# Editing an antibody Fv against a LysR family regulator

The starting design is an antibody Fv that sits against a largely helical surface of a LysR family transcriptional regulator from Enterobacteriaceae.

Target sequence: MSAQDRQTLSLPSLRNLQAFIAVANALSIHQAAEQLNVTPSAVSHQIASLESWMGKKLFIRSGKGVQLTPTGEKYLREVSAAMSAIGRATDQIVKEKDNAVLRVHSSPTFGSSCL

Starting design: VH: QVQLQQPGAELVKPGASVKLSCKASGYFDYFYNMHWVKQRPGRGLEWIGRILPLNNNTKYNEKFKSKATLTVDKPSSTAYMQLSSLTSEDSAVYYCARLVRLGKVHYEYWGQGTTLTVSS VL: QAVVTQESALTTSPGETVTLTCRSSTGALADGGYVNWVQEKPDHLFTGLIGGTGKRFPGVPARFSGSLIGDKAALTITGAQTEDEAIYFCALIYNNLYVFGGGTKLTVL

Here is the predicted structure of the unmutated complex.
Amino acid sequence: MSAQDRQTLSLPSLRNLQAFIAVANALSIHQAAEQLNVTPSAVSHQIASLESWMGKKLFIRSGKGVQLTPTGEKYLREVSAAMSAIGRATDQIVKEKDNAVLRVHSSPTFGSSCL
Amino acid sequence: QVQLQQPGAELVKPGASVKLSCKASGYFDYFYNMHWVKQRPGRGLEWIGRILPLNNNTKYNEKFKSKATLTVDKPSSTAYMQLSSLTSEDSAVYYCARLVRLGKVHYEYWGQGTTLTVSS
Amino acid sequence: QAVVTQESALTTSPGETVTLTCRSSTGALADGGYVNWVQEKPDHLFTGLIGGTGKRFPGVPARFSGSLIGDKAALTITGAQTEDEAIYFCALIYNNLYVFGGGTKLTVL
């Protein structure tokens, strides 16, 4: 896949991005899995899938645990804010009451309302 | 940039419930846990629990599991802790705290605390 | 269930090096547990110092360092200053639970 094709592709999976952010914040796959209500193996798979899709390592996994690469740190800064903004926008829409209906009623010299 | 705003004091009667608030100023990242901590005079700190705004996942210290309920109102960037069936043992200063990432590093922010007094 | 123990009080002098310790029950720090250090100054002023046992938070003076010494976490203040007089708490994070120590009152005379 060329660099140009990669630039025109859609975003990575939102589920994989959530896993990335959770692991980055916790520096622990197991702790992130608990916080996301999924298994550690699912989180590991989601991270591996994201790294494969990007062609970049975002974490260093060593005997000392999980740490971000410099690329991972740059990516986290940008995507954490974006994901939270999407969440806020969604929550605001879901919280709104669906009780506003525009109804147009004609005067007695007009017919029935429409719209 | 990020500050945690808590009311300075609350006075309540035994047997009542209270809902303490913690408002984050500025941007509220849903991916950082909000923690709650109790401090009594002459005593250390006790961790009550934490909540992840992303999905409302909670974890409690077993000691407080029947006493405290943690919630978040994401649009207002406000976390809440409800304490039920108040007794004099609940009189304490209660803090909210969160670990927030800014750039390459993590920060730990603490609110200034709410002094809760349970008195007849 | 981890029990976290700290010195109740320590006294030092300006310019001295002092080390505060934080001991968990056997095995926690060797089994993936870690410690955060927080400073309490008068009027409920809490400031995070160290996270992940050894990582200094931004803005924290370089004289503060965290380490693991044997089975204990340590907060070392190299060249203590009078403004470092405070209560220092460690918090053990283990199995997604947080346990605070009793706090160490540091006096700088």
């Amino acid at each position: 896949m060329s660099a140009q094709d990669r630039q025109t592709l859609s975003l990575p999976s939102l589920r994989n991005l959530q896993a990335f952010i959770a692991v980055a914040n916790a520096l622990s796959i197991h702790q992130a899995a608990e916080q996301l209500n999924v298994t550690p193996s699912a989180v590991s798979h989601q991270i591996a899938s994201l790294e494969s899709w990007m062609g970049k390592k975002l974490f260093i996994r060593s005997g000392k645990g999980v740490q971000l690469t410099p690329t991972g740190e740059k990516y986290l800064r940008e995507v954490s804010a974006a994901m939270s903004a999407i969440g806020r926008a969604t929550d605001q829409i879901v919280k709104e009451k669906d009780n506003a209906v525009l109804r147009v009623h004609s005067s007695p010299t007009f017919g029935s309302s429409c719209l | 940039q990020v500050q945690l705003q808590q009311p300075g004091a609350e006075l309540v009667k035994p047997g009542a419930s209270v809902k303490l608030s913690c408002k984050a100023s500025g941007y509220f990242d849903y991916f950082y846990n909000m923690h709650w901590v109790k401090q009594r005079p002459g005593r250390g700190l006790e961790w009550i629990g934490r909540i992840l705004p992303l999905n409302n996942n909670t974890k409690y210290n077993e000691k407080f599991k029947s006493k405290a309920t943690l919630t978040v109102d994401k649009p207002s960037s406000t976390a809440y802790m409800q304490l039920s069936s108040l007794t004099s043992e609940d009189s304490a200063v209660y803090y909210c705290a969160r670990l927030v990432r800014l750039g390459k590093v993590h920060y730990e922010y603490w609110g200034q605390g709410t002094t809760l007094t349970v008195s007849s | 269930q981890a029990v976290v123990t700290q010195e109740s009080a320590l006294t030092t002098s300006p310019g001295e090096t002092v080390t505060l310790t934080c001991r968990s029950s056997t095995g926690a720090l060797a089994d993936g547990g870690y410690v955060n250090w927080v400073q309490e100054k008068p009027d409920h002023l809490f400031t995070g110092l160290i996270g992940g046992t050894g990582k200094r938070f931004p803005g924290v003076p370089a004289r503060f360092s965290g380490s693991l010494i044997g089975d204990k976490a340590a907060l070392t203040i190299t060249g203590a200053q009078t403004e470092d007089e405070a209560i220092y708490f460690c918090a053990l994070i283990y199995n997604n639970l947080y346990v605070f120590g009793g706090g160490t009152k540091l006096t700088v005379l």

Binder residues are marked HC (heavy chain) or LC (light chain) and numbered sequentially along each chain, not by an antibody scheme. Unmarked residues belong to the target. CDR-H1 lies along the helix carrying Ser80, Ser84 and Arg88, CDR-H2 meets Glu34 and Gln35, and CDR-H3 reaches Glu73 and Leu76. CDR-L3 touches Gln31 and Glu34.

All structures and binding outcomes here are computed predictions, not measurements. Each mutant is made from and compared with the template, the best design up to that point.

## 1. HC p.Leu54Asn

HC Leu54, in CDR-H2, grazes Gln18 and Leu36. Where does the asparagine mutant stand relative to the template?

Far behind in predicted binding. No reliable pose emerges, so its contacts are unknown. Leucine may provide nonpolar cover that a polar amide cannot, though such light contact hardly explains so large a loss.

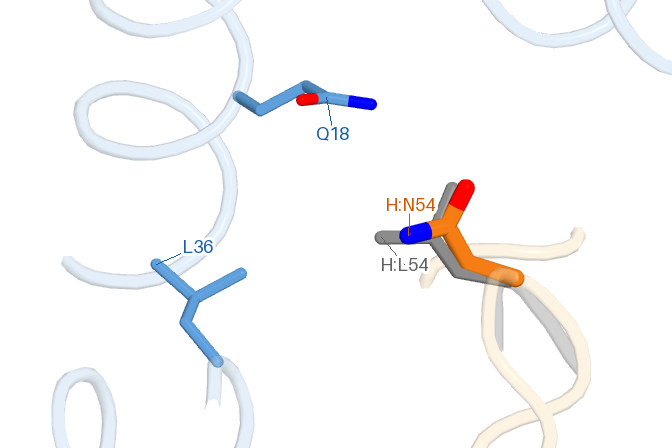
HC p.Leu54Asn near Gln18 and Leu36, with the old side chain gray, the new one orange and target residues blue. Only one of the repeated predictions is pictured each time, with dashes for its possible hydrogen bonds; the text follows the consensus of the predictions, so the two can differ.

## 2. HC p.Asn57Arg

HC Asn57, in CDR-H2, rests against Gln35 and hydrogen-bonds to Asn37 and the Glu34 backbone. Is there any binding benefit from arginine?

None; it is a large predicted liability. The complex cannot be placed with confidence. Although Glu34 is acidic, arginine is probably too long to reproduce the close hydrogen bonds of a compact amide.

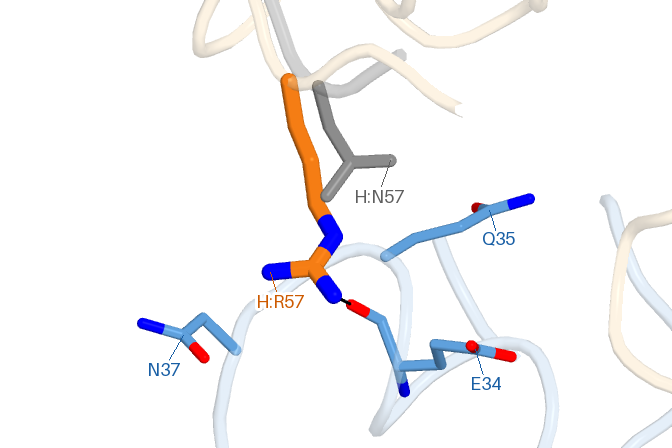
HC p.Asn57Arg beside Glu34, Gln35 and Asn37.

## 3. HC p.Tyr32Val/p.Lys104Tyr

HC Tyr32, in CDR-H1, leans on Asn25, while HC Lys104, in CDR-H3, lies against Glu73. Would this double mutant be a stronger or a weaker candidate?

Stronger, the prediction suggests, and it becomes the template. HC Val32 makes no lasting contact, while HC Tyr104 touches and hydrogen-bonds to Glu73. LC Asn96 gains hydrogen bonds to Gln35 and the Gln31 backbone, and HC Lys74 stops resting on Asp91. The added polar contacts may help, but neither edit can be credited alone.

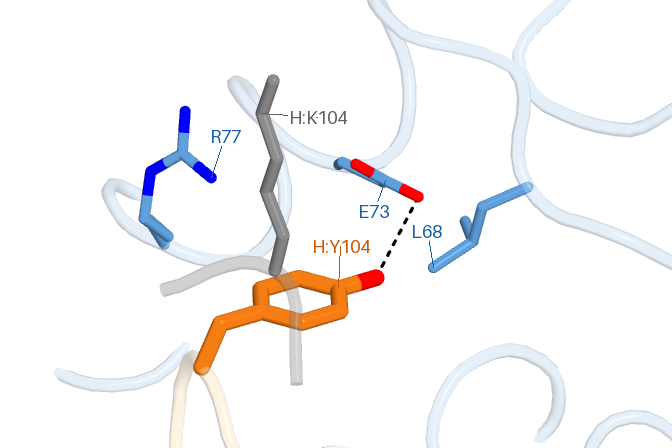
HC p.Lys104Tyr with Leu68, Glu73 and Arg77.

## 4. HC p.Val32Gln

HC Val32 has no consistent partner on the target. Is the interaction likely to be reinforced by glutamine?

No, predicted binding is left about as it is, and valine stays. HC Gln32 only brushes Asn25. HC Arg101 gains a salt bridge with Glu73 and a hydrogen bond to the Ala24 backbone, but HC Tyr104 shifts its packing from Glu73 to Gln67, and LC Asn96 loses its Gln31 backbone bond. These changes may cancel out.

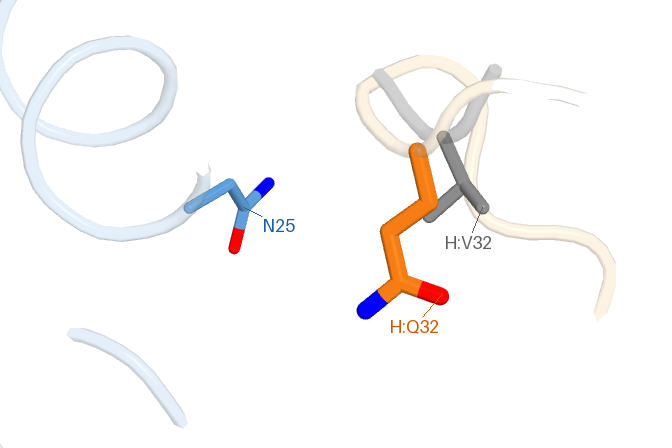
HC p.Val32Gln near Asn25.

## 5. HC p.Asp29Glu/p.Tyr30Ser

In CDR-H1, HC Asp29 hydrogen-bonds to Ser80 and Ser84. HC Tyr30 covers Gly87 and Arg88, hydrogen-bonds to Asp91, and bonds through its backbone to Ser84. How does this mutant compare with the template?

It is about level in predicted binding, and neither edit is kept. The pose shifts: HC Glu29 merely skims Ser84, HC Ser30 has no stable contact, and HC Phe31 loses its backbone bond to Asn25. These losses do not explain the level result, although the new seating may compensate.

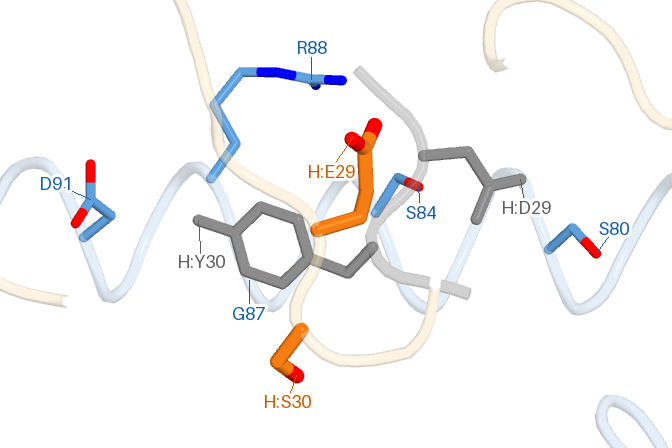
HC p.Asp29Glu/p.Tyr30Ser with Ser80, Ser84, Gly87, Arg88 and Asp91.

## 6. HC p.Asn33Ser

HC Asn33, in CDR-H1, just reaches Gln35. Does serine bring any binding benefit?

None; predicted binding falls sharply, and no dependable pose is found. So faint a contact does not account for this. Asparagine may support the loops around Gln35 in a way the shorter serine cannot.

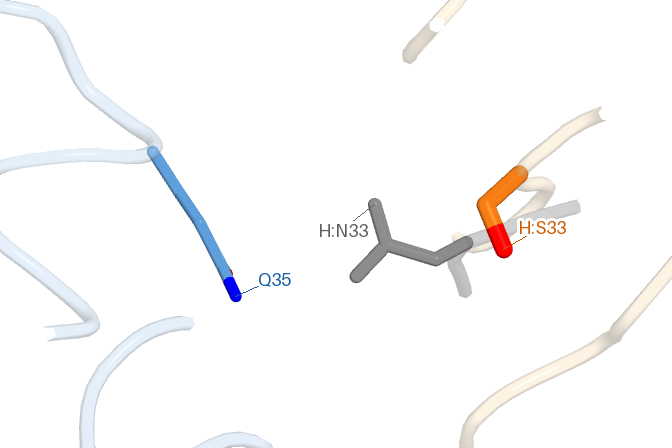
HC p.Asn33Ser near Gln35.

## 7. HC p.Leu52Ser

HC Leu52, in CDR-H2, presses against Gln35. Would serine make a stronger or a weaker candidate?

Much weaker, by prediction. The way it sits on the target becomes uncertain. Glutamine has a nonpolar stem that leucine can cover, and a small polar serine probably leaves a gap there.

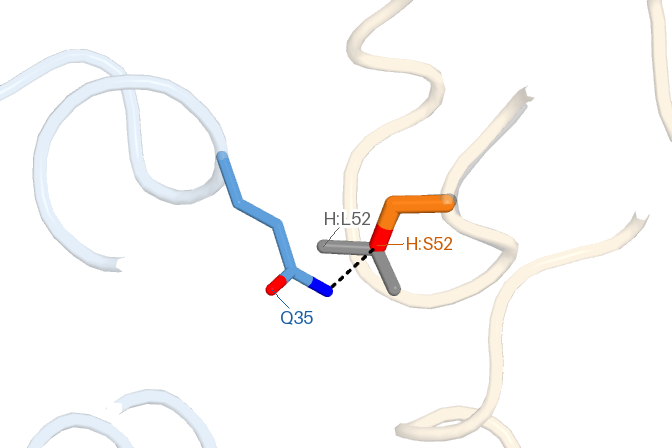
HC p.Leu52Ser beside Gln35.

## 8. HC p.Tyr104Gln

HC Tyr104 lies against Glu73 and hydrogen-bonds to it. Is glutamine likely to reinforce the interaction?

Yes, predicted binding is reinforced, and this mutant becomes the template. HC Gln104 rests on Gln67 instead, so the tyrosine's bond to Glu73 appears dispensable. A flexible, neutral side chain may fit this spot more easily, but the contacts alone do not explain the gain.

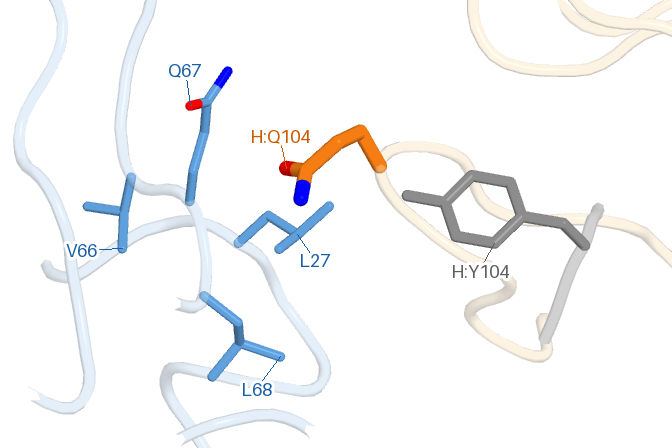
HC p.Tyr104Gln with Leu27, Val66, Gln67 and Leu68, the old binder overlaid on the new pose.

## 9. LC p.Lys55Arg

LC Lys55, in CDR-L2, makes no persistent contact with the target. Where does the arginine mutant stand?

Ahead of the template in predicted binding, so it takes over. LC Arg55 forms a salt bridge with Glu73, probably because its broad guanidinium group reaches the carboxylate more readily than lysine does. New hydrogen bonds join HC Asn33 to Gln35, the HC Phe28 backbone to Arg88, and HC Arg101 to the Ala26 backbone. The framework salt bridge from HC Asp73 to Lys95 is lost.

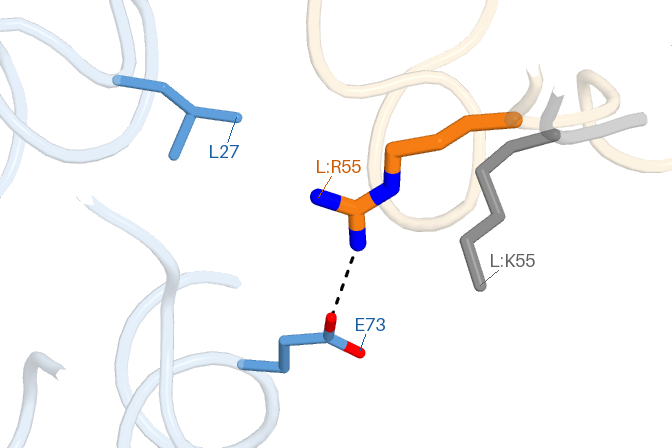
LC p.Lys55Arg with Leu27 and Glu73, the old binder overlaid on the new pose.

## 10. LC p.Gly54Ser

Next door in CDR-L2, LC Gly54 does not engage the target. Is there any benefit from serine?

No benefit and no harm are predicted, and glycine stays. LC Ser54 also makes no regular contact, so its small side chain presumably has room but no partner.

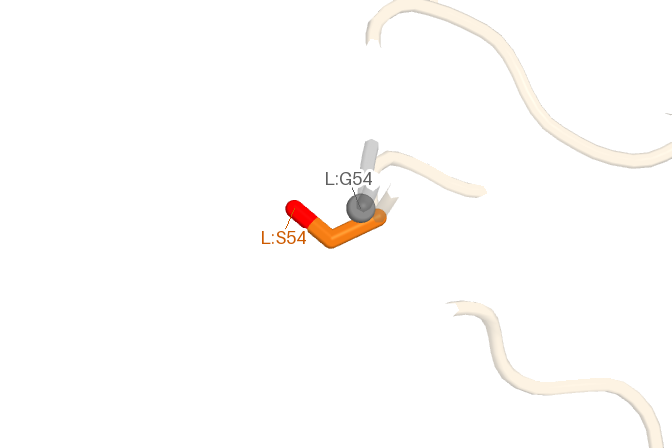
LC p.Gly54Ser, with no target residue close enough to be drawn.

## 11. HC p.Asn33Pro

HC Asn33 now hydrogen-bonds to Gln35. Would proline give a stronger or a weaker candidate?

Far weaker, it is predicted. HC Pro33 does not hold on to the target, HC Leu52 leaves Gln35, and HC Leu102 leaves Leu68. New contacts, including one from HC Asn57 to the Gln35 backbone, do not compensate. Together with the serine result, this suggests that asparagine's amide helps organize the site around Gln35.

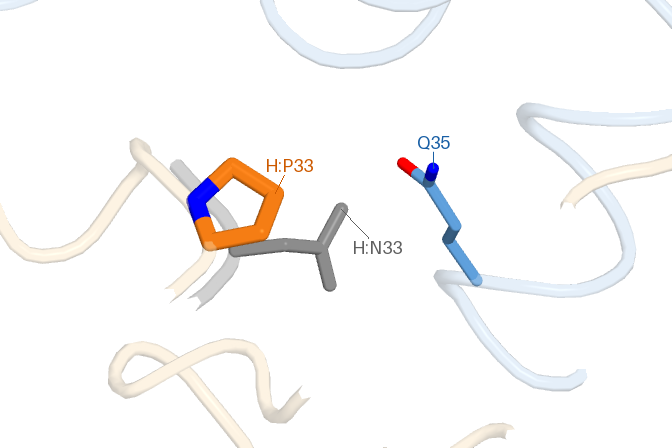
HC p.Asn33Pro near Gln35.

## 12. HC p.Phe31Leu

HC Phe31, in CDR-H1, nestles against Gln18, Ile21 and Met83, and its backbone bonds to Asn25. Is leucine likely to reinforce the interaction?

No, predicted binding is undermined. HC Leu31 keeps the other contacts but misses Met83. HC Asp29 loses its bond to Ser80, and HC Tyr27 and HC Phe28 lose touch with Arg88, although LC Tyr34 gains contacts with Ala26 and Leu27. The larger ring probably fills this hydrophobic patch better and steadies the loop.

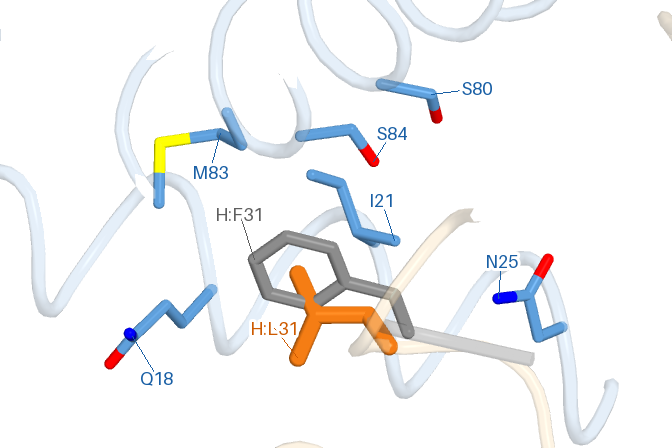
HC p.Phe31Leu with Gln18, Ile21, Asn25, Ser80, Met83 and Ser84.

## 13. HC p.Gln104Lys/LC p.Tyr34Asn

In the current template, neither HC Gln104 nor LC Tyr34, in CDR-L1, has a settled target contact. Where does this double mutant stand?

Far behind in predicted binding. HC Lys104 lies against Glu73, while LC Asn34 finds no partner. HC Asn33 and HC Leu52 let go of Gln35, and HC Val105 leaves Leu76. Either the restored charge or the missing ring could unsettle the loops; their effects cannot be separated.

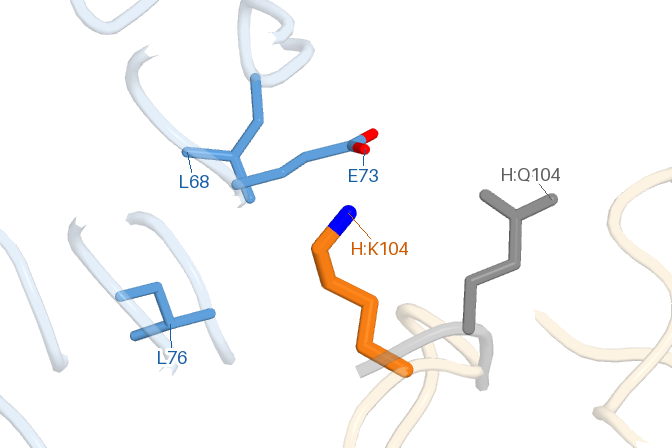
HC p.Gln104Lys with Leu68, Glu73 and Leu76.

## 14. HC p.Tyr30Phe

HC Tyr30 lies across Gly87, Arg88 and Asp91, hydrogen-bonding to Asp91 and, through its backbone, to Ser84. Is there any benefit from removing its hydroxyl?

None; it is a severe predicted liability. HC Phe30 loses Asp91 but keeps its other partners, and HC His106 loses a hydrogen bond to Asn25. The hydroxyl probably matters in this pose. It is not a universal requirement, since mutant 5 holds level without it, in a shifted pose with a second edit and an earlier template.

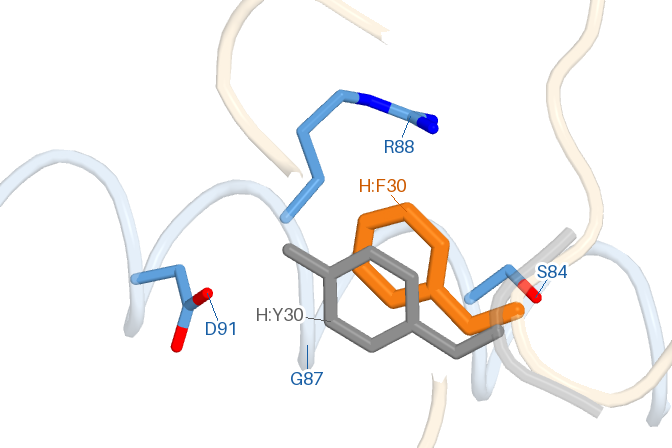
HC p.Tyr30Phe with Ser84, Gly87, Arg88 and Asp91.

## 15. HC p.Tyr27Asp/p.Gln104Arg

HC Tyr27, in CDR-H1, lies along Ala81, Ser84 and Arg88, hydrogen-bonding to Ser84 and the Ser80 backbone. HC Gln104 has no fixed partner. Would this mutant be a stronger or a weaker candidate?

Much weaker, the prediction indicates. HC Asp27 falls out of contact, and HC Arg104 touches Glu73 but brings its positive charge near Arg77. CDR-H3 loses contacts with Ala26, Leu68 and Leu76. Lost aromatic packing and charge repulsion are both plausible causes, and neither is isolated.

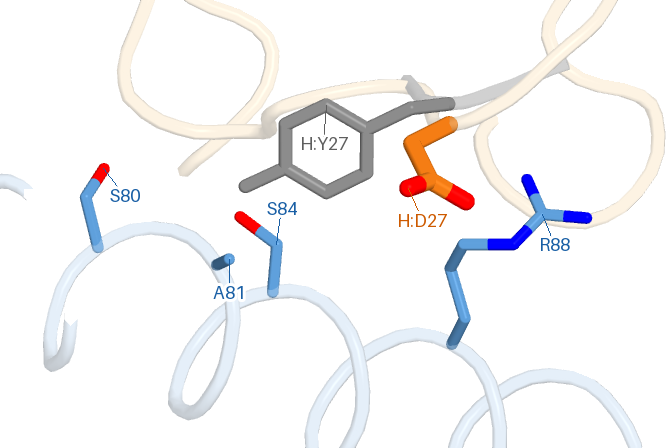
HC p.Tyr27Asp with Ser80, Ala81, Ser84 and Arg88.

## The best design

Mutant 9 is the overall best, carrying HC p.Tyr32Val/p.Lys104Gln and LC p.Lys55Arg. Its predicted binding is far better than that of the starting design, though confidence in the modelled interface is only moderate.

Final design: VH: QVQLQQPGAELVKPGASVKLSCKASGYFDYFVNMHWVKQRPGRGLEWIGRILPLNNNTKYNEKFKSKATLTVDKPSSTAYMQLSSLTSEDSAVYYCARLVRLGQVHYEYWGQGTTLTVSS VL: QAVVTQESALTTSPGETVTLTCRSSTGALADGGYVNWVQEKPDHLFTGLIGGTGRRFPGVPARFSGSLIGDKAALTITGAQTEDEAIYFCALIYNNLYVFGGGTKLTVL

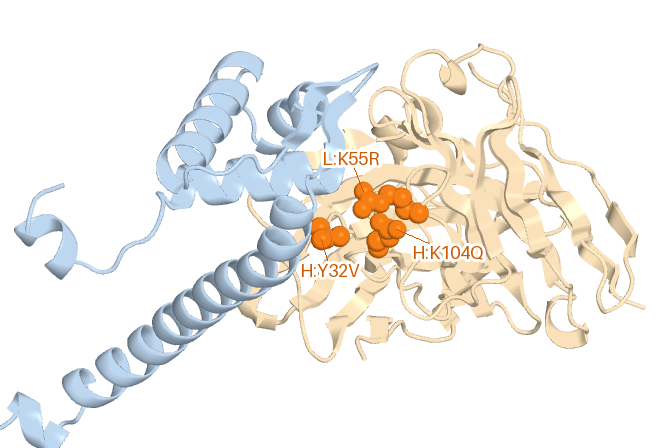
The whole final complex, with the target pale blue, the binder pale orange and side chains that differ from the start as orange spheres.

## What this target wants from a binder

The predictions favor aromatic side chains in CDR-H1: HC Phe31 against Ile21 and Met83, and HC Tyr30 with its hydroxyl toward Asp91. HC Tyr27 and HC Asp29 also grip the Ser84 helix, though neither is tested alone.

Around Gln35 they favor compact amides at HC 33 and HC 57, with leucines at HC 52 and HC 54. At Glu73 they favor a salt bridge from LC Arg55, along with a neutral glutamine at HC 104. HC 32 accepts valine or glutamine, and LC 54 accepts glycine or serine.

The predictions argue against making the CDR-H2 leucines small and polar, putting arginine at HC 57, replacing HC Asn33 with serine or proline, or trimming HC Phe31 or HC Tyr30 alone. A positive charge at HC 104 is also suspect, although that evidence comes only from paired edits.